The target is large ribosomal subunit protein bL25 from Saprospirales.

Target sequence: MEIIALQGRRKENSGKVEATKIRRNGQVPAIMYKSGGSEPIQFTLDATEIRPLIFTPKFKMAEITVNGTTHKCIVKDIQFHPVSEAVLHIDFLELVPGIKFKATVPLRFAGQAPGVKAGGKFIPRMRSVNILTTPDKVVDEINADISAMDLGSTLRIRDISGVDGVEITNPAAVPIASIEIPRALKAGK

Starting binder: MTDEELAELMDSARLRFPPSPDVAILEFKKGGEVYAEAKLNPNDPNFGEKIKAFVEEVKKRLKEQ

Predicted structure:
């Protein structure tokens, strides 16, 4: 999991009018909620640092340092202006150490399939998997080894090698990739 | 209708990430009400391009009023 490091400034005042002043000063108002309903942390982020990140697939997790304390969190909500694309507000959820959370990560295929070398077509069936893990164990992707896939093979969730501390929560029988036999091979072979 | 006129009609856009793993919800509000909404996959390599495409679609809808 790619984790974006950010520096935050704690908001001392909670006034609604402060949001406009914050944005004029090149900052983005933000809030970090905690699992379990503890009092949230209000802070600001540098708009120039945030603006290029919000539309990228990698901006899911952040380590945000506020007043000397670093918090690992996930992005929950981004408010932006649809015309100017200015970032107006961001909500984060702090991940509590030792507490499991759900995430979706890219599914990557590794290795060389014999079925592809034999002329078969590799068909990915899934692009991502659902995981249940803790903040200290989270990974940015899950790798599935395709080295055993021959013509007509189907790889399923249960065939993915485990990652310590990470549970894949998709049903075990769901197909994730296959090697399709091309028409020419079916007809001529 | 100009981009400035569109800006006066729209309150904000919001990109929400519910606990469901494959979904981000792109939501546009006008007059306090949801005007348009799309479900996007945040793991898509083209996620940003799809957001911008939907923003342009919403602008087009408003211009055609």
């Amino acid at each position: 999991m790619e984790i974006i490091a950010l520096q935050g400034r704690r908001k001392e005042n909670s006034g609604k009018v402060e949001a406009t002043k914050i944005r004029r000063n090149g900052q983005v108002p933000a809030i970090m909620y905690k699992s379990g309903g503890s009092e949230p942390i209000q802070f600001t982020l540098d708009a120039t640092e945030i603006r290029p990140l919000i539309f990228t697939p990698k901006f899911k997790m952040a380590e945000i340092t506020v007043n000397g304390t670093t918090h690992k969190c996930i992005v929950k909500d981004i408010q932006f202006h649809p015309v100017s694309e200015a970032v107006l507000h961001i909500d984060f959820l702090e991940l509590v150490p030792g507490i499991k959370f759900k995430a979706t990560v890219p599914l990557r295929f590794a290795g060389q399939a014999p079925g592809v070398k034999a002329g078969g077509k590799f068909i990915p069936r899934m692009r991502s998997v659902n995981i249940l893990t803790t903040p200290d164990k989270v990974v940015d992707e899950i790798n599935a080894d395709i080295s055993a896939m021959d013509l007509g093979s189907t790889l399923r969730i249960r065939d993915i090698s485990g990652v310590d501390g990470v549970e894949i929560t998709n049903p075990a029988a769901v197909p994730i990739a296959s090697i399709e036999i091309p028409r020419a091979l079916k007809a001529g072979k | 209708m100009t981009d400035e006129e569109l800006a006066e009609l729209m309150d904000s856009a919001r990109l929400r990430f519910p606990p469901s793993p494959d979904v981000a919800i792109l939501e546009f509000k006008k007059g306090g009400e949801v005007y348009a909404e799309a479900k996007l996959n945040p793991n898509d390599p083209n996620f940003g391009e799809k957001i911008k495409a939907f923003v342009e679609e919403v602008k087009k809808r408003l211009k055609e009023q």

All structures and binding outcomes here come from prediction, and none has been measured.

## Position 47

Q: What does F47T do in the binder's second helix?

A: It is predicted to weaken binding severely. F47 only grazes target F55, T56 and P57, yet with threonine the complex cannot be modelled with confidence. The aromatic ring may support the binder's own fold as well as covering this patch.

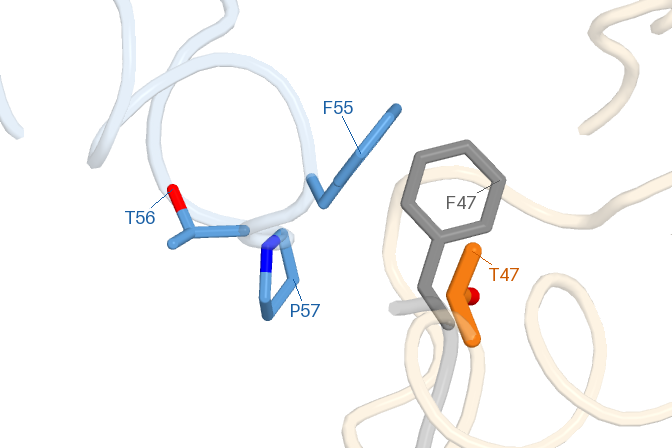
F47T beside target F55, T56 and P57, overlaid on the earlier pose, with the old side chain gray, the new one orange and target residues blue. In every panel, a dashed line is a polar contact in that particular model; the description keeps to bonds found in a majority of the models.

## Position 43

Q: How does the loop replacement N43D fare?

A: Predicted binding is about the same. N43 hydrogen-bonds to target K60, and aspartate turns this into a salt bridge. The added attraction may be offset by the cost of drawing a charge out of water.

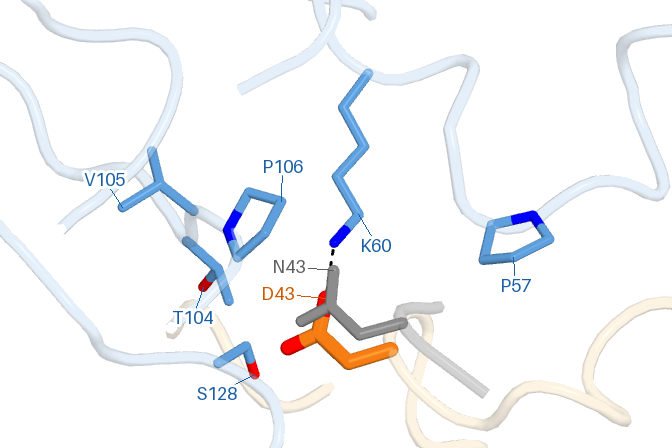
N43D with target K60 and its neighbors, including P57 and T104.

## Position 51

Q: What follows from I51N, in the second helix?

A: This mutant is a far poorer predicted binder. I51 rests against target F55, while asparagine yields no reliable binding arrangement. A polar amide is probably a poor partner for that hydrophobic ring.

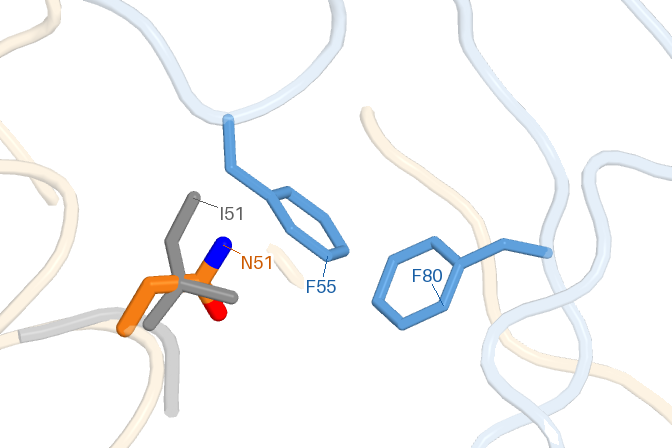
I51N overlaid on the earlier pose, with target F55 and F80.

## Position 10

Q: What about M10L, in the loop after the first helix?

A: It is computed to be favorable and becomes the baseline. Methionine packs against target P82, whereas leucine only brushes it. Binder R14 also stops packing against target D77, and binder F28 against P82. These losses do not explain the gain.

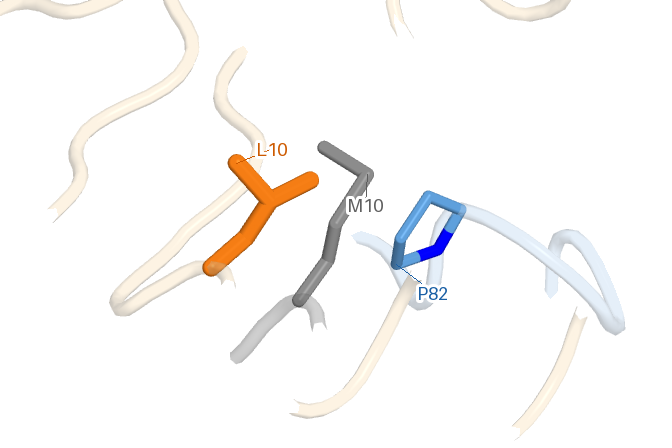
M10L next to target P82.

## Position 13

Q: What happens with A13F, in the binder's first strand?

A: It is computed to be highly unfavorable. A13 pairs its backbone with target F80 and nestles against F80 and P82. With phenylalanine, no dependable complex emerges, which suggests that a methyl group fits here and a ring crowds the paired strands.

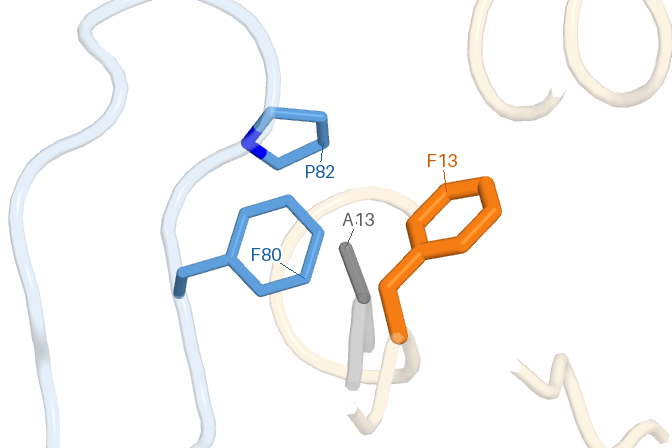
A13F with target F80 and P82.

## Position 52

Q: Does K52R, in the second helix, make a difference?

A: It is predicted to strengthen binding and joins M10L in the baseline. Lysine hardly reaches target E85, but arginine lies against it and forms a salt bridge. Its longer reach and broad guanidinium group probably engage the carboxylate more readily.

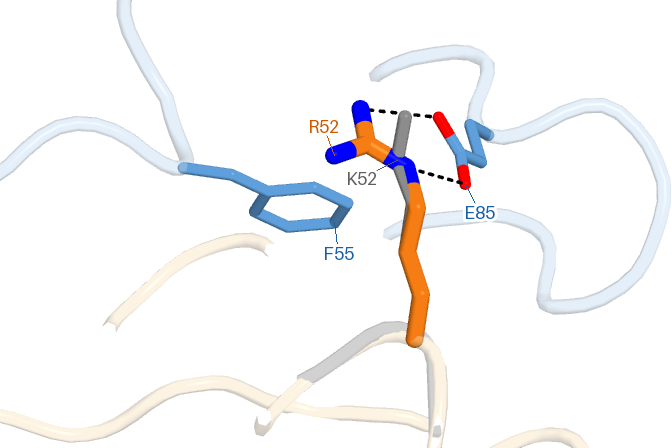
K52R with target F55 and E85, the old binder overlaid on the new pose.

## Position 44

Q: What does the charge reversal D44R do in a binder loop?

A: It leaves predicted binding essentially level. Aspartate skims target P57, while arginine packs against target R127, bringing like charges close. Binder K59 also gains packing with target V83. Added contact and repulsion may cancel.

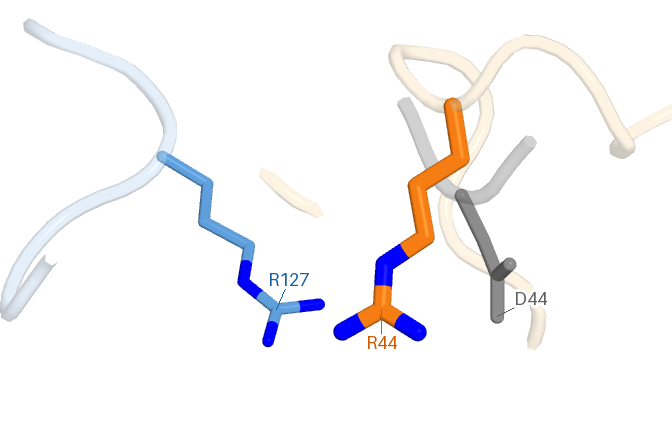
D44R near target R127.

## Position 52 again

Q: How does R52Y compare with the baseline?

A: It is predicted to weaken binding sharply. Tyrosine still packs against target E85 but cannot form the salt bridge. Hydrogen bonds also disappear between binder F17's backbone and target K76, and between binder N43 and target K60. The position seems to need a positive charge that reaches E85, beyond mere contact.

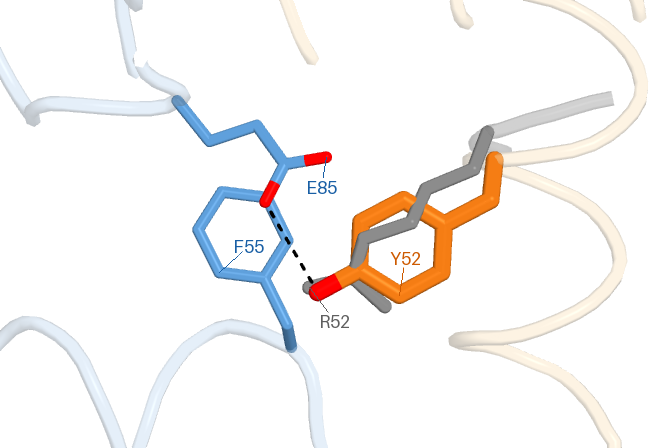
R52Y with target F55 and E85.

## Position 15

Q: What comes of L15I, in the first strand?

A: The mutant is a comparable predicted binder, so leucine stays. Both residues pair their backbone with target I78 and pack against target F55. Isoleucine adds contact with target F80, and binder R52 now meets F55, without evident benefit. Either branched hydrophobic side chain appears to fit.

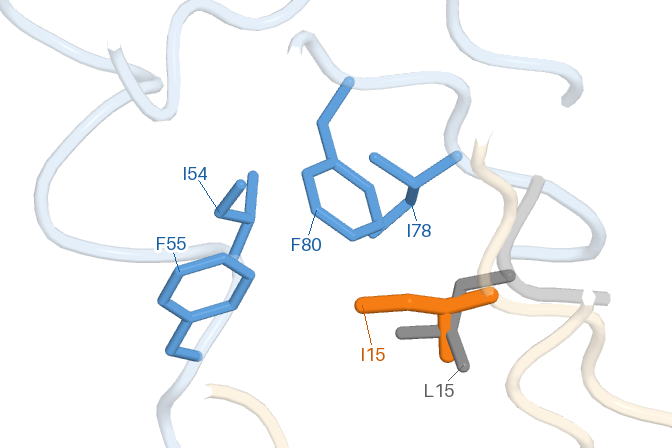
L15I among target I54, F55, I78 and F80.

## Position 19

Q: What is the effect of P19D, in the loop after that strand?

A: It makes a better predicted binder, and the baseline becomes M10L+P19D+K52R. Proline sits just within reach of target K76, whereas aspartate forms a salt bridge with it. The likely benefit is an opposite charge for a lysine whose backbone the binder already holds.

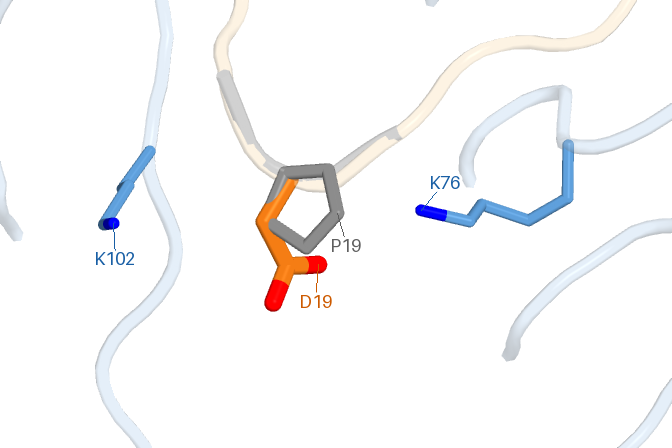
P19D with target K76 and K102.

## Position 55

Q: How does V55I fare in the binder's second helix?

A: It is computed to be neutral. Valine packs against target F80 and P82, and isoleucine keeps these contacts while extending to target F55. There seems to be room for the extra carbon but little reward.

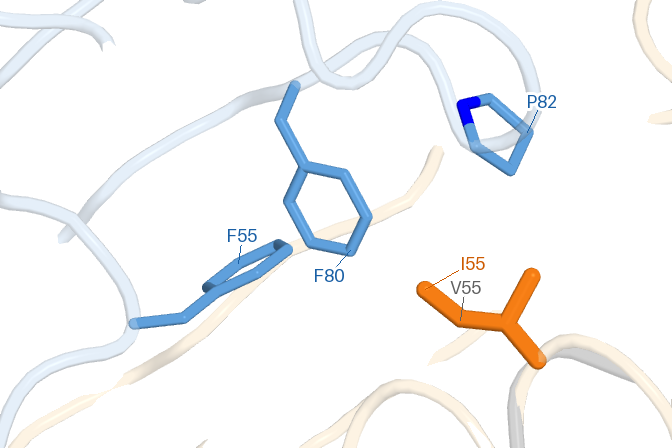
Binder V55I with target F55, F80 and P82.

## Position 12

Q: What does S12Y do in the first strand?

A: It is computed to be strongly unfavorable. Serine has only glancing contact with target Q79. Tyrosine packs against Q79, while binder R14 loses its hydrogen bond and packing there and packs against target D77 instead. Binder A7 shifts from target P82 to V83, and binder L10 gains P82. The bulky ring may displace a more useful partner from Q79.

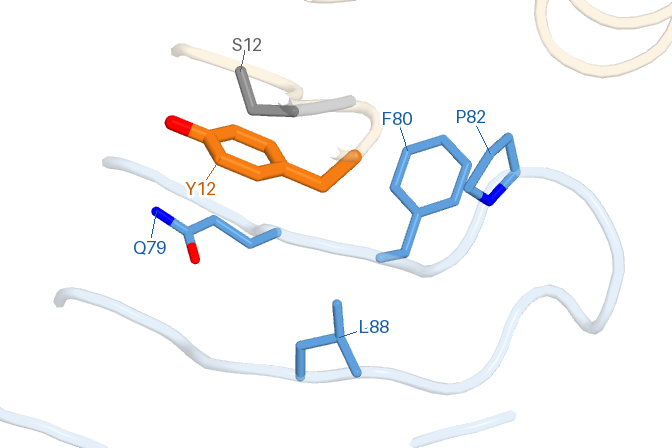
S12Y with target Q79, F80, P82 and L88.

## Position 15 again

Q: And L15M, in the same strand?

A: This mutant is a much poorer predicted binder. Methionine keeps the backbone bond to target I78 but loses leucine's packing against target F55. Binder D3, A7 and V55 lose contact with target V83, P82 and F80 respectively, while binder L10 and F28 gain P82. Since isoleucine is tolerated, a branched shape that meets F55 seems to matter more than hydrophobicity alone.

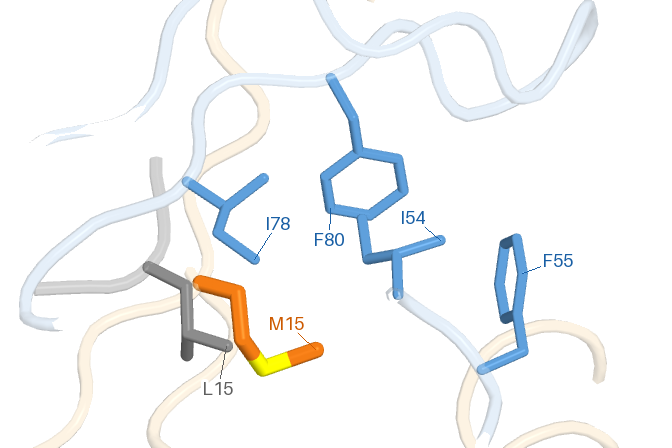
L15M among target I54, F55, I78 and F80.

## Position 60

Q: What about K60R, in the binder's second helix?

A: Predicted binding barely moves. Neither residue makes lasting contact with the target, and the charge is conserved, so the interface probably sees little difference.

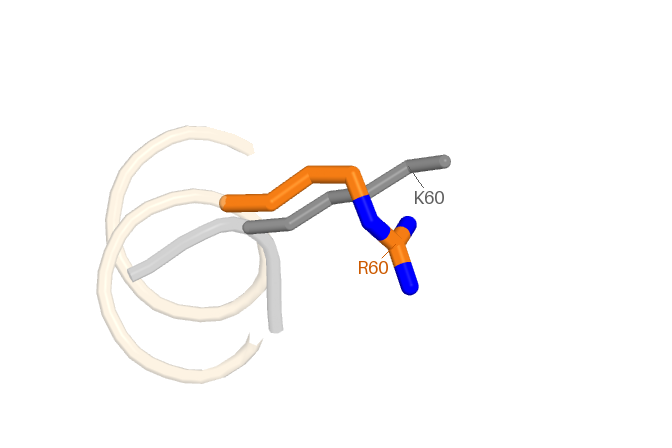
Binder K60R, with no target residue close enough to draw.

## Position 63

Q: What does K63R do near the end of that helix?

A: It too is computed to be neutral. Neither side chain engages the target consistently, so arginine's advantage at position 52 likely depends on having a partner.

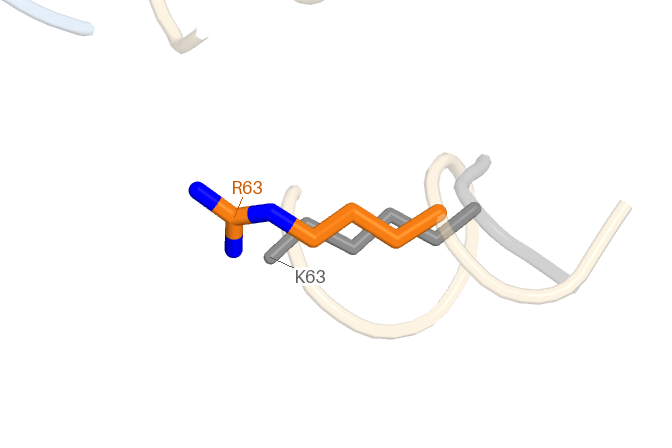
K63R, with no target residue near enough to show.

## Position 59

Q: How does K59L fare in the same helix?

A: It is about as good a predicted binder as the baseline. Lysine brushes target P82 and V83, leucine brushes only V83, and binder V55 loses its packing with target F80. Position 59 may be too peripheral for hydrophobicity to pay.

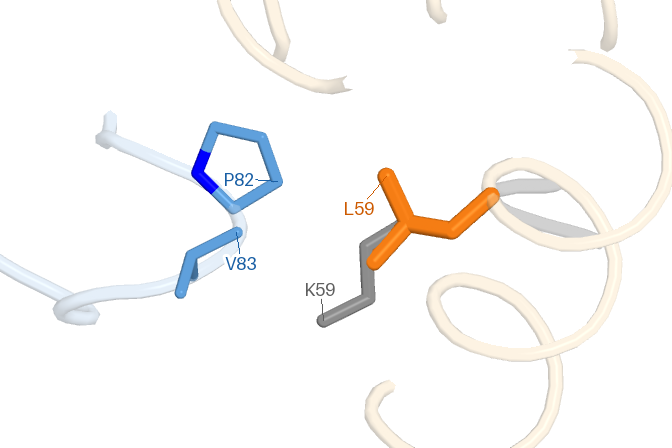
K59L with target P82 and V83.

## Position 8

Q: What follows from E8K, in the first helix?

A: Predicted binding is effectively unchanged. Neither residue holds a contact with the target, which may be why the charge can be reversed. Binder A7 loses its packing against target P82 at no apparent cost.

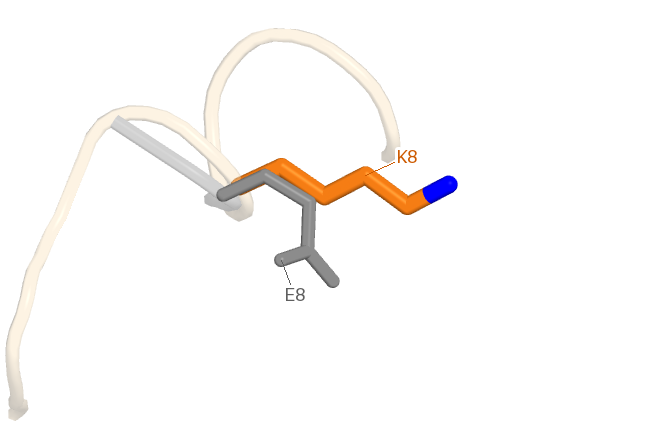
E8K, with no target residue within drawing range.

## Position 19 again

Q: What does the loop replacement D19T do?

A: It is predicted to weaken binding, so aspartate stays. The salt bridge to target K76 gives way to faint contact with K76 and target T104. Both uncharged residues tried here, proline and threonine, trail aspartate, which points to negative charge as the useful feature.

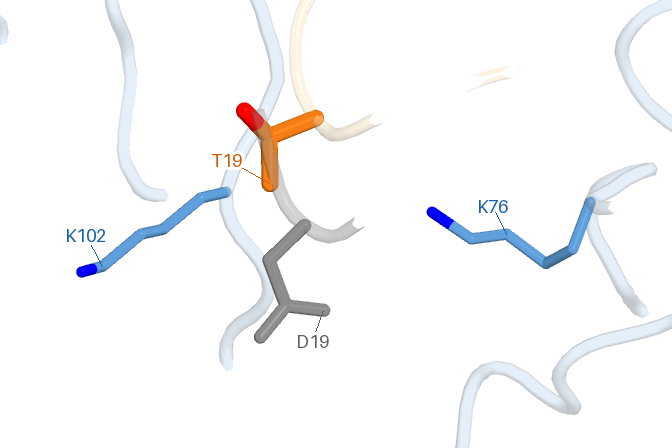
D19T with target K76 and K102.

## The resulting design

The best design is M10L+P19D+K52R. It is a far better predicted binder than the start, and its interface is modelled with confidence.

Final binder: MTDEELAELLDSARLRFPDSPDVAILEFKKGGEVYAEAKLNPNDPNFGEKIRAFVEEVKKRLKEQ

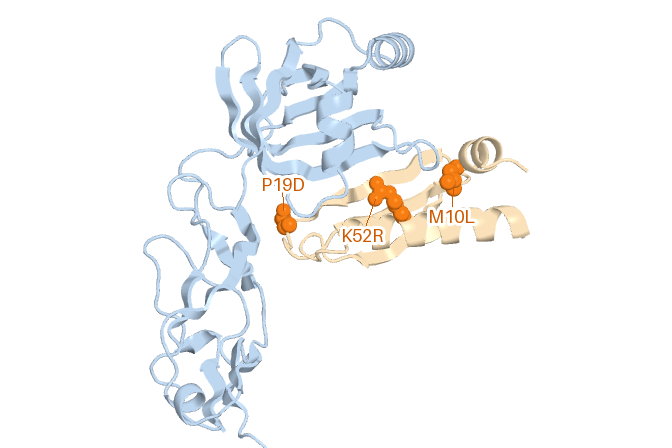
The whole final complex, with the target pale blue, the binder pale orange and the side chains that differ from the start as orange spheres.

## What the predictions favor

The predictions favor a binder strand whose backbone, at A13, L15 and F17, pairs with target F80, I78 and K76. Position 13 is best kept small, and position 15 branched and hydrophobic, either leucine or isoleucine. Serine at 12 leaves room for binder R14, which engages target D77 and Q79.

Beside this strand, target F55, F80 and P82 favor hydrophobic cover from the binder's second helix: phenylalanine at 47, isoleucine at 51, and valine or isoleucine at 55. Around that core, the models prefer aspartate at 19 for target K76 and arginine at 52 for target E85. Leucine is preferred to methionine at 10, for reasons the contacts leave open.

The replacements to avoid, by these predictions, are aromatic rings at 12 or 13, methionine at 15, small polar residues at 47 or 51, and loss of the charge at 19 or 52. Those tried at 8, 43, 44, 59, 60 and 63 make little computed difference, even when they add a contact or a salt bridge.